# Mutating an antibody Fv against a DUF559 domain-containing protein

The starting design is an antibody Fv that lays its third heavy-chain loop, CDR-H3, across a strand and a helix of a DUF559 domain-containing protein. The structures and binding effects described here are computed, not measured.

Target sequence: MPPHFEIYRRAAGMRRSLTPPEARLWACLKAGGLEGLKFRRQHPIGPYILDFYCPAARLAVEVDGAAHDDPEQIAHDERRTRWLATQSVEVLWVRATDVRDHLDGVLASILRHATGR

Starting design: VH: QVQLVQSGAEVKKPGASVKVSCKASGYIDTRGKTHWVRQAPGQGLEWMGYINLYNGMLKYNEKFKGKATMTSDTSASTAYMELSSLRSDDTAVYYCAREQYPFAYIMAYWGQGTTVTVSS VL: DIVMTQSPSTLSASVGDRVTITCKASQSISLLLAWYQQKPGKAPKLLISDAKNLQSGVPSRFSGSGSGTEFTLTISSLQPDDFATYFCQQQYRLPQTFGQGTKLEIK

Predicted starting complex, target first:
């Protein structure tokens, strides 16, 4: 059994509540709401769980609630992004404050990433 | 905040190659892409492609595939573009530009441009 | 490739005039259009993103509108500093493409 199997099992069985900005964004993405793009919530992939994932565009969208300058966290995020790139998956990080205050711009950015491939 | 400084003007003969550099100073969001755009004399702007300095993802405009090679040195915060087999119609100003993450393809920051002149 | 066509190619106007520059896309690009200003010998400067969103530090006399295939840039009261060439750029599909430019000359 792969080392990351337990992460997959827990993600499948323990769907967490969306934060307010995540819920606001999901309301726009669900059911093809952004120009027909199909997104999934809490998508497990390898050792990771993606907040929102569009398989057709191979695009992950992650809502970042708080920036952290912790070197260990930065290194982890870099490893994750590099691994996802080997799977042809692009990660778009959006700030929670931008989802709250500039939602149209966030949606436009998601669309650009999904179509400009 | 972010400043992009490009290498100086180059004069080359047909058949030669040239490597243009684009160094970023100040804060850079590592998730933003670095784009290359050319402008021939008296002409408009042409998107050549992008490179992500930190994850290695590349895209070329098909028009420039085989002509342009984009590379990077992440430790130096520098992107490079090499043009091979130069012809007179490669004479142009070459710009690097960076997007303001997470607003992809919105080129918020531009280098000063590098003039490449190809003449015999 | 998506072709971006600007009109007019050249525009002469006086200080204080209202000017409008049009950009047409060969297919729908939703709202995914940017406007840039370029002065001679300088790099382009971003003015407007997503058709209508004014970039920080850009004077409020600049505005953008449109969606789908037709977009406009308006300068409500032309100032001497606005003498430049203006470009639109579609951000919907690779390769990214620019309009051919509109040169704004002040009479």

Binder residues carry the prefix H: (heavy) or L: (light), and target residues have none. Numbering is sequential along each chain.

Along the strand, H:Lys33 forms a salt bridge with Glu90, while H:Arg31 and H:Tyr101 lie against Trp93. On the helix, Arg112 pairs with L:Asp50, hydrogen-bonds to the backbone of H:Ala104, and is surrounded by H:Tyr105, H:Ile106, L:Leu32 and L:Gln91. CDR-L3 covers the helix's end at Thr115 and Gly116.

## 1. H:Lys33→Arg/H:Ala104→Leu/H:Tyr105→Asn

In silico, these mutations should sharply lower affinity relative to the starting design. The original residues engage Glu90, Arg112, His113 and Gly116, and the candidate has no reliable pose. Asparagine may be too small to replace tyrosine's ring against Arg112, but its effect is not isolated.

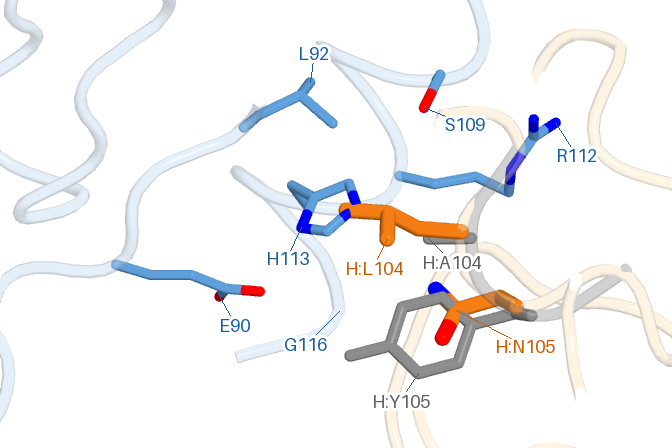
H:Ala104→Leu/H:Tyr105→Asn is overlaid on the earlier pose near Arg112, His113 and Gly116, with old side chains gray, new ones orange and target residues blue. Each close-up shows one of several predicted models, with close polar atoms joined by dashes; the text counts only contacts that most of the models share.

## 2. H:Pro102→Leu/H:Phe103→Thr

Think of this pair as a predicted downgrade to binding. In the starting CDR-H3, proline touches Val94 and bonds through its backbone to Ser109, while phenylalanine rests on Gly105. The new contacts are uncertain, though threonine plausibly covers less of the helix than an aromatic ring.

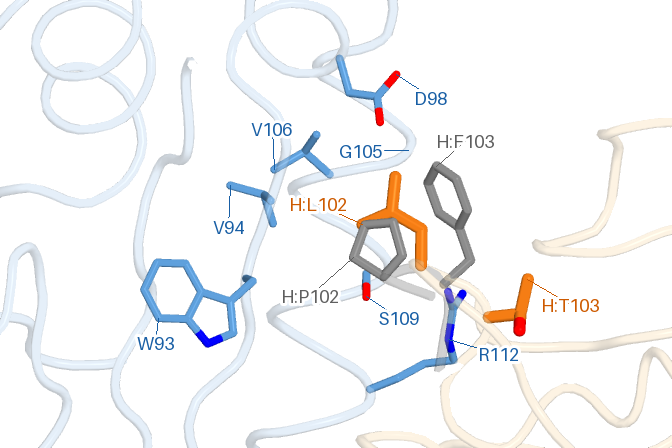
H:Pro102→Leu/H:Phe103→Thr is shown near Val94, Gly105 and Ser109.

## 3. H:Lys33→Arg

This mutation alone likely makes a poorer binder than the starting design, according to the prediction. Arginine keeps both the positive charge and the salt bridge from CDR-H1 to Glu90, so the contacts do not explain the loss.

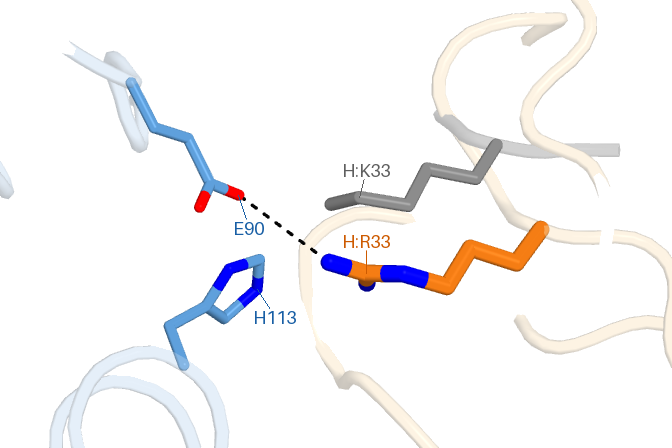
H:Lys33→Arg is shown beside Glu90 and His113.

## 4. H:Ile106→Leu/L:Leu31→Phe

The candidate with this pair is predicted to be comparable to the starting design. Leucine sits against Arg112 just as its isomer does. The phenylalanine gives a previously unengaged CDR-L1 position a contact with Ala108, but H:Arg31 leaves Trp93, perhaps offsetting it. Neither mutation is kept.

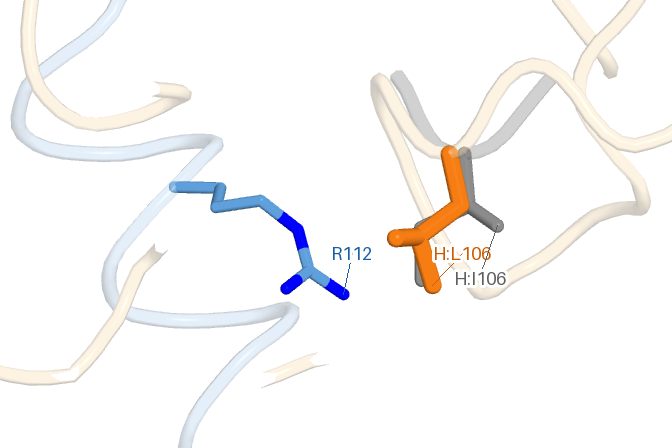
H:Ile106→Leu is shown beside Arg112.

## 5. H:Lys33→Ser/H:Pro102→Leu

With these mutations introduced, modelled affinity holds about steady. The short, neutral serine gives up the Glu90 salt bridge, while leucine keeps proline's contacts and adds Trp93. Elsewhere, H:Arg31 gains a salt bridge to Asp64 and H:Tyr101 leaves Leu92. Gains and losses may cancel, and the starting design stays.

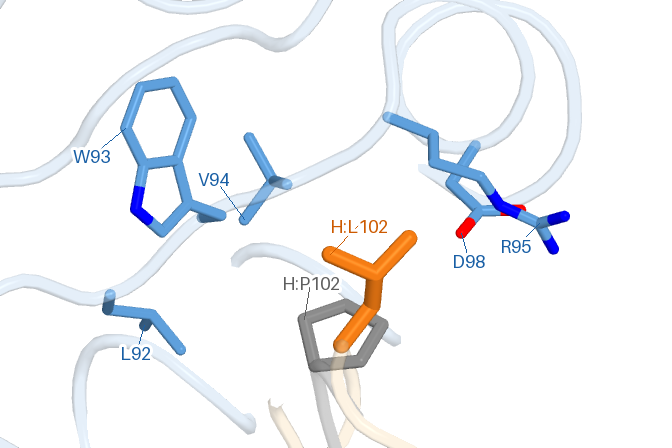
H:Pro102→Leu is shown near Trp93 and Val94.

## 6. H:Arg31→Tyr/L:Leu32→Arg/L:Asp50→Asn

The predicted change in binding for this trio is a large decrease. No dependable pose shows whether tyrosine preserves the Trp93 contact. The light-chain mutations remove Arg112's negative partner and put a positive charge where leucine meets Ala108, Leu111 and Arg112, so repulsion is a reasonable suspect.

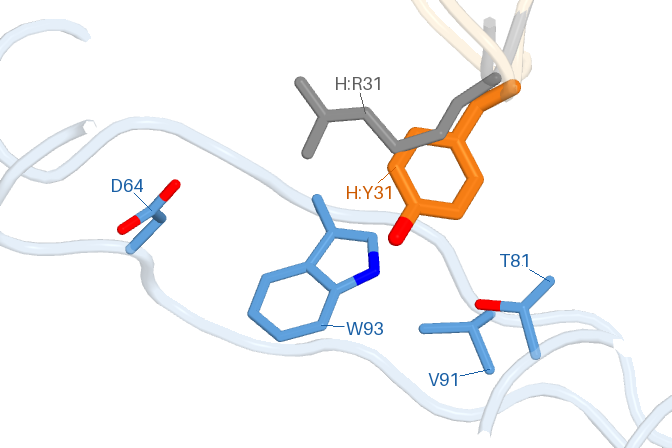
H:Arg31→Tyr is overlaid on the earlier pose near Asp64 and Trp93.

## 7. H:Lys33→Tyr/L:Leu31→Phe

In silico, this pair should greatly weaken binding. Tyrosine cannot form the Glu90 salt bridge, and the candidate cannot be placed with confidence. Candidate 5 tolerates losing that bridge and candidate 4 tolerates this phenylalanine, which points tentatively to the bulky ring at H:33.

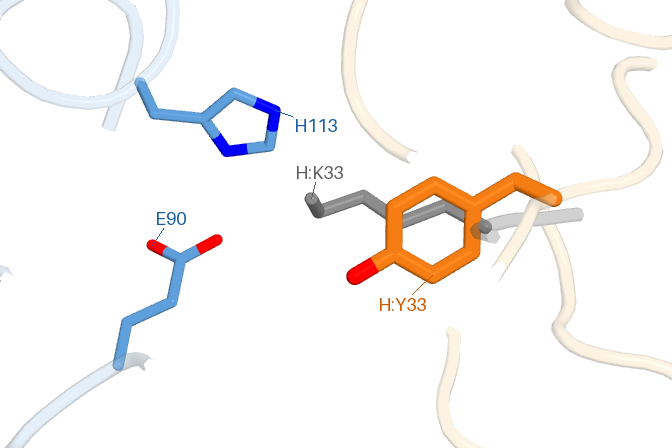
H:Lys33→Tyr is shown with Glu90 and His113.

## 8. L:Gln96→Tyr

Think of this mutation as a predicted upgrade to binding. Glutamine at this CDR-L3 position makes no lasting contact, whereas tyrosine reaches Gly116. Glycine has no side chain, leaving backbone exposed that may suit a flat ring. H:Phe103 also gains contacts with Asp98 and His102, although H:Tyr105 loses its hydrogen bond to Gly116. This becomes the best design so far.

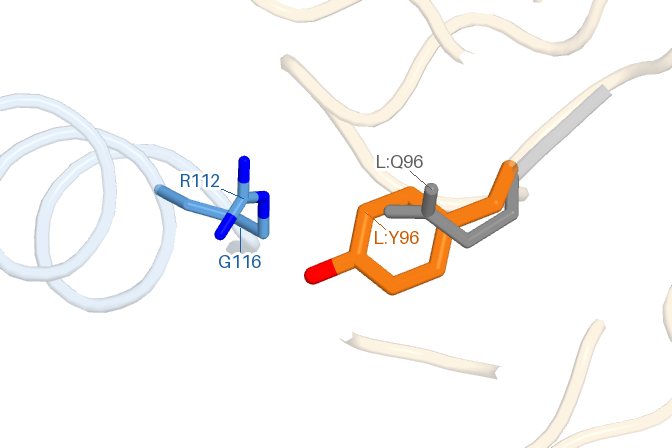
L:Gln96→Tyr is shown with Arg112 and Gly116.

## 9. H:Tyr54→Asn/H:Glu99→Asn/L:Asp50→Glu

These mutations are expected to make a far poorer binder than the best design so far. Beforehand, H:Tyr54 rests on Thr81, H:Glu99 grazes His113, and L:Asp50 touches Ala108 while pairing with Arg112. Glutamate's extra length could disturb that pairing, but without a trustworthy pose the cause remains open.

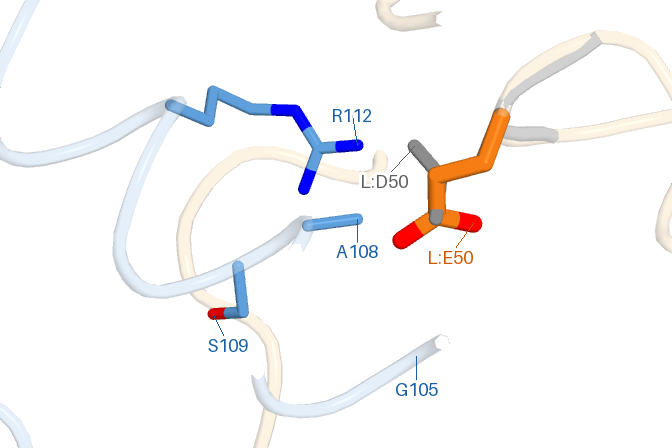
L:Asp50→Glu is overlaid on the earlier pose near Ala108 and Arg112.

## 10. L:Tyr92→Ser/L:Arg93→Tyr

The candidate with this pair is a much weaker predicted binder than candidate 8. The original tyrosine lies against Thr115 and bonds to it through the backbone, while the arginine only brushes Thr115, Gly116 and Arg117. Serine may leave the helix's end poorly covered, though the new arrangement is unresolved.

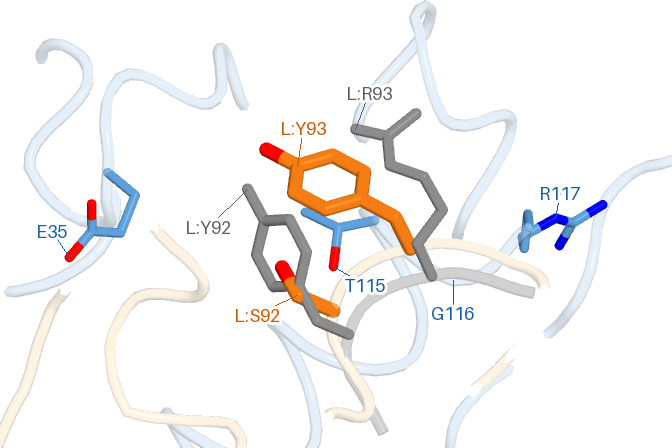
L:Tyr92→Ser/L:Arg93→Tyr is shown near Glu35, Thr115 and Arg117.

## 11. H:Pro102→Gly/L:Leu32→Met

With these mutations introduced, computed affinity falls steeply. In candidate 8, the proline contacts Val94 and Arg95, and the leucine fits against Ala108, Leu111 and Arg112. Both replacements are more flexible and may hold the binding shape less well, but no convincing pose confirms this.

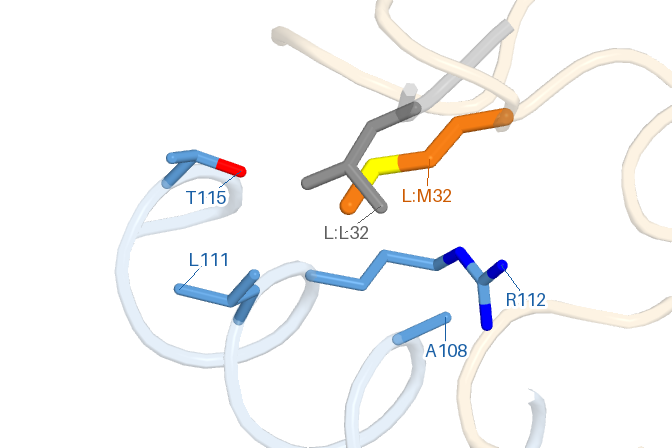
L:Leu32→Met is shown with Ala108, Leu111 and Arg112.

## 12. H:Lys33→Arg/H:Ile106→Leu/L:Asn53→Thr

The predicted change in binding for this trio is an increase. H:Arg33 only skims His113 and Gly116, giving up lysine's bonds to Glu90 and His113. H:Leu106 maintains the Arg112 contact, and neither residue at L:53 steadily engages the target.

These local contacts do not explain the gain, which may come from a wider adjustment. H:Arg31 and H:Tyr50 now bond to the backbones of Trp93 and Gly116 respectively, and H:Lys59 meets Arg117, while H:Tyr101 leaves Trp93 and L:Asp50 leaves Ala108. All three mutations are carried forward.

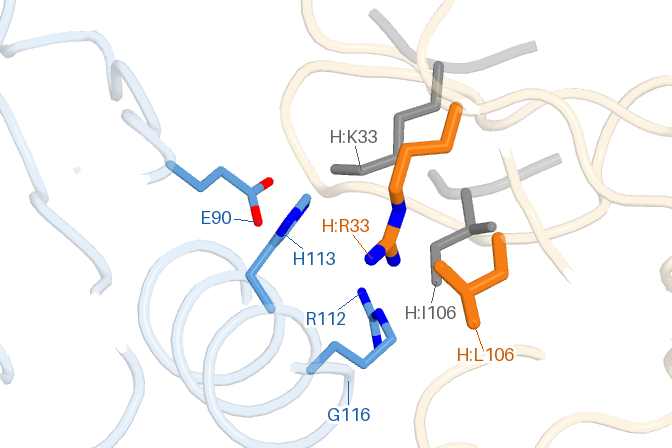
H:Lys33→Arg/H:Ile106→Leu is shown with Glu90, Arg112, His113 and Gly116.

## 13. H:Ala104→Ser

In silico, this mutation should leave affinity about unchanged. Serine keeps the backbone bond to Arg112 and adds packing and a hydrogen bond with His113. H:Arg33 also engages Glu90 and His113, but H:Tyr101 loses its bond to His113. New polar contacts may only repay the cost of displacing water, and the serine is not kept.

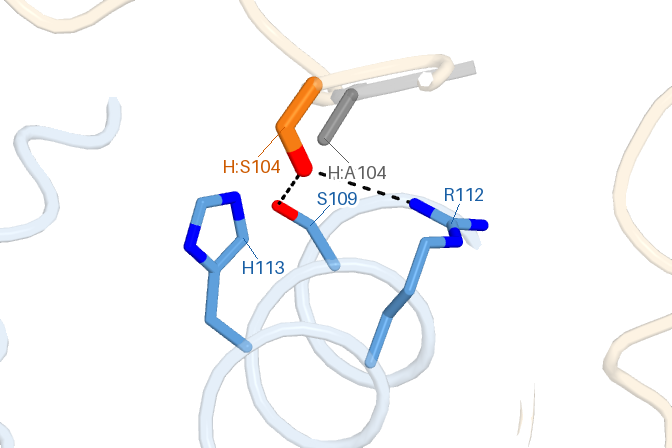
H:Ala104→Ser is shown with Ser109, Arg112 and His113.

## 14. H:Lys59→Glu/H:Ala104→Leu

Think of this pair as a modelled upgrade over candidate 12. Leucine retains the backbone bond to Arg112 and extends to Gly105 and Val106, plausibly burying more nonpolar surface. In CDR-H2, glutamate touches Arg117 as lysine does, but with a complementary charge. Either could contribute.

H:Arg33 also gains the Glu90 salt bridge and contacts with His113, while the hydrogen bonds from H:Arg31 to Trp93 and H:Tyr101 to His113 disappear, as does H:Phe103's contact with Asp98. Both mutations join the best design so far.

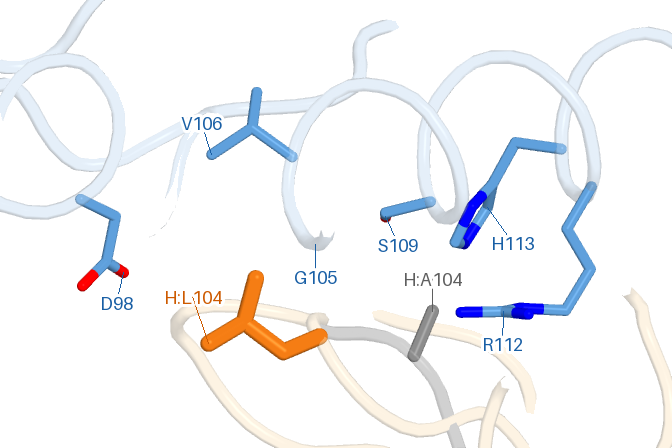
H:Ala104→Leu is shown near Gly105, Val106 and Arg112.

## 15. H:Arg31→Tyr/H:Arg33→Tyr/L:Tyr96→Phe

These mutations are expected to give a far poorer binder than the best design so far. The arginines engage Trp93, Glu90 and His113, whereas neither tyrosine holds a contact. L:Phe96 grazes Arg112 but loses tyrosine's light touch on Gly116. CDR-H2 also loses contacts with Gly116, Glu90 and Trp93, suggesting that disruption spreads beyond CDR-H1.

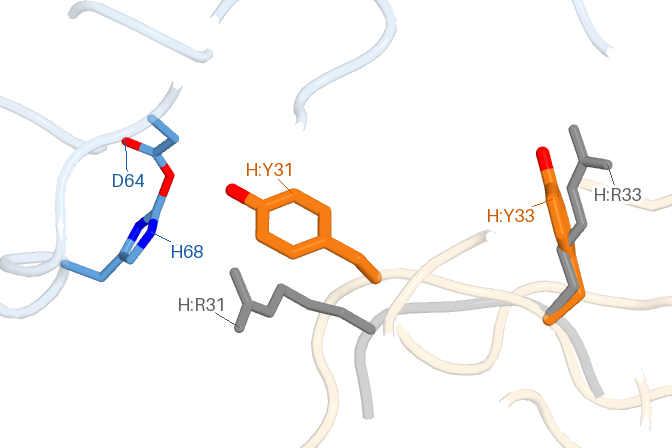
H:Arg31→Tyr/H:Arg33→Tyr is shown near Asp64 and His68, with the old binder overlaid on the new pose.

## 16. H:Arg33→Asn/L:Leu32→Ile

The candidate with this pair is predicted to bind much more weakly than candidate 14. Isoleucine preserves the contacts with Ala108, Leu111 and Arg112, but the short, neutral asparagine loses Glu90 and His113. The same CDR-H2 contacts vanish as in candidate 15, making the shared loss of H:Arg33 the likelier cause.

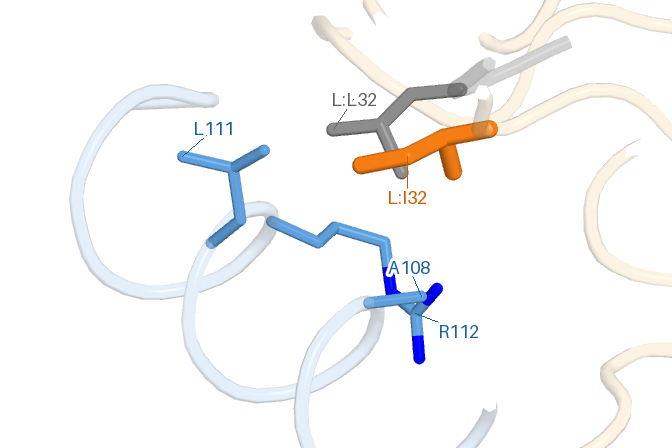
L:Leu32→Ile is shown with Ala108, Leu111 and Arg112.

## 17. H:Asn55→Ser/H:Phe103→Tyr/H:Leu104→Ala

With these mutations introduced, predicted affinity falls. Serine scarcely reaches Ala85, where asparagine rests. The ring at H:103 moves from Leu92 and Trp93 to Asp98, His102 and Gly105, and the backbone bond to Ser109 is lost. Alanine still bonds to Arg112 but no longer reaches Gly105 or Val106. Poorer nonpolar packing may be responsible, along with contacts lost elsewhere to Glu90, Trp93 and His113.

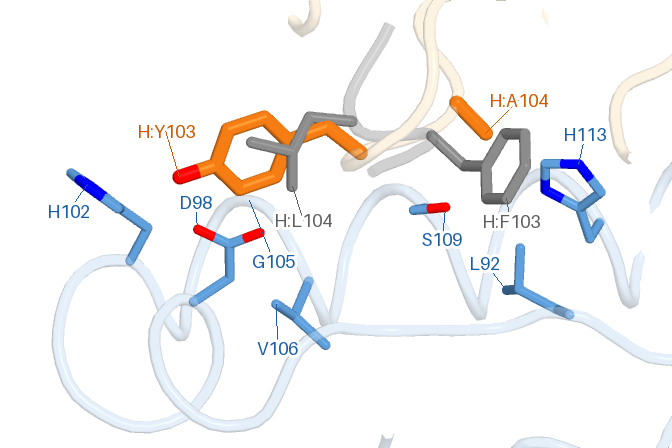
H:Phe103→Tyr/H:Leu104→Ala is shown near Leu92, Asp98, His102, Gly105 and Val106.

## The final design and what the target wants

Candidate 14 is the overall best, with far better predicted binding than the start and a confidently modelled interface. It carries H:Lys33→Arg/H:Lys59→Glu/H:Ala104→Leu/H:Ile106→Leu/L:Asn53→Thr/L:Gln96→Tyr.

Final design: VH: QVQLVQSGAEVKKPGASVKVSCKASGYIDTRGRTHWVRQAPGQGLEWMGYINLYNGMLEYNEKFKGKATMTSDTSASTAYMELSSLRSDDTAVYYCAREQYPFLYLMAYWGQGTTVTVSS VL: DIVMTQSPSTLSASVGDRVTITCKASQSISLLLAWYQQKPGKAPKLLISDAKTLQSGVPSRFSGSGSGTEFTLTISSLQPDDFATYFCQQQYRLPYTFGQGTKLEIK

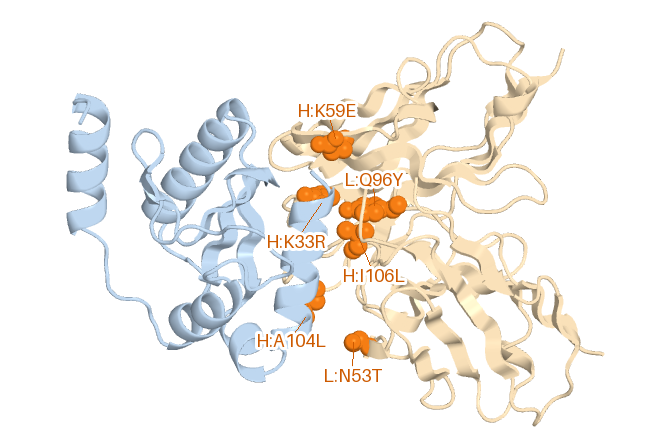
The final complex shows the target in pale blue and the binder in pale orange, with side chains that differ from the start as orange spheres.

On the helix, the predictions favor enclosing Arg112 with aspartate at L:50, aliphatic side chains at L:32 and H:106, and a backbone hydrogen bond from H:104. Leucine at H:104 appears to suit Gly105 and Val106, and glutamate at H:59 to suit Arg117, though their benefit is seen jointly. Near the helix's end, the predictions favor tyrosines at L:92 and L:96, the latter being the only gain traced to a single mutation.

On the strand, they favor aromatic rings at H:54, H:101 and H:103 around Trp93, and a long, positive side chain at H:33 facing Glu90 and His113. Context matters here: arginine alone is worse than lysine in the starting design, yet belongs to the best combination.

The predictions argue against tyrosine at H:31 or H:33, asparagine at H:33, replacing L:Asp50, positive charge at L:32, glycine at H:102, and exchanging interface rings for small polar groups. Each warning comes from combined mutations, so the blame on any one residue remains an inference.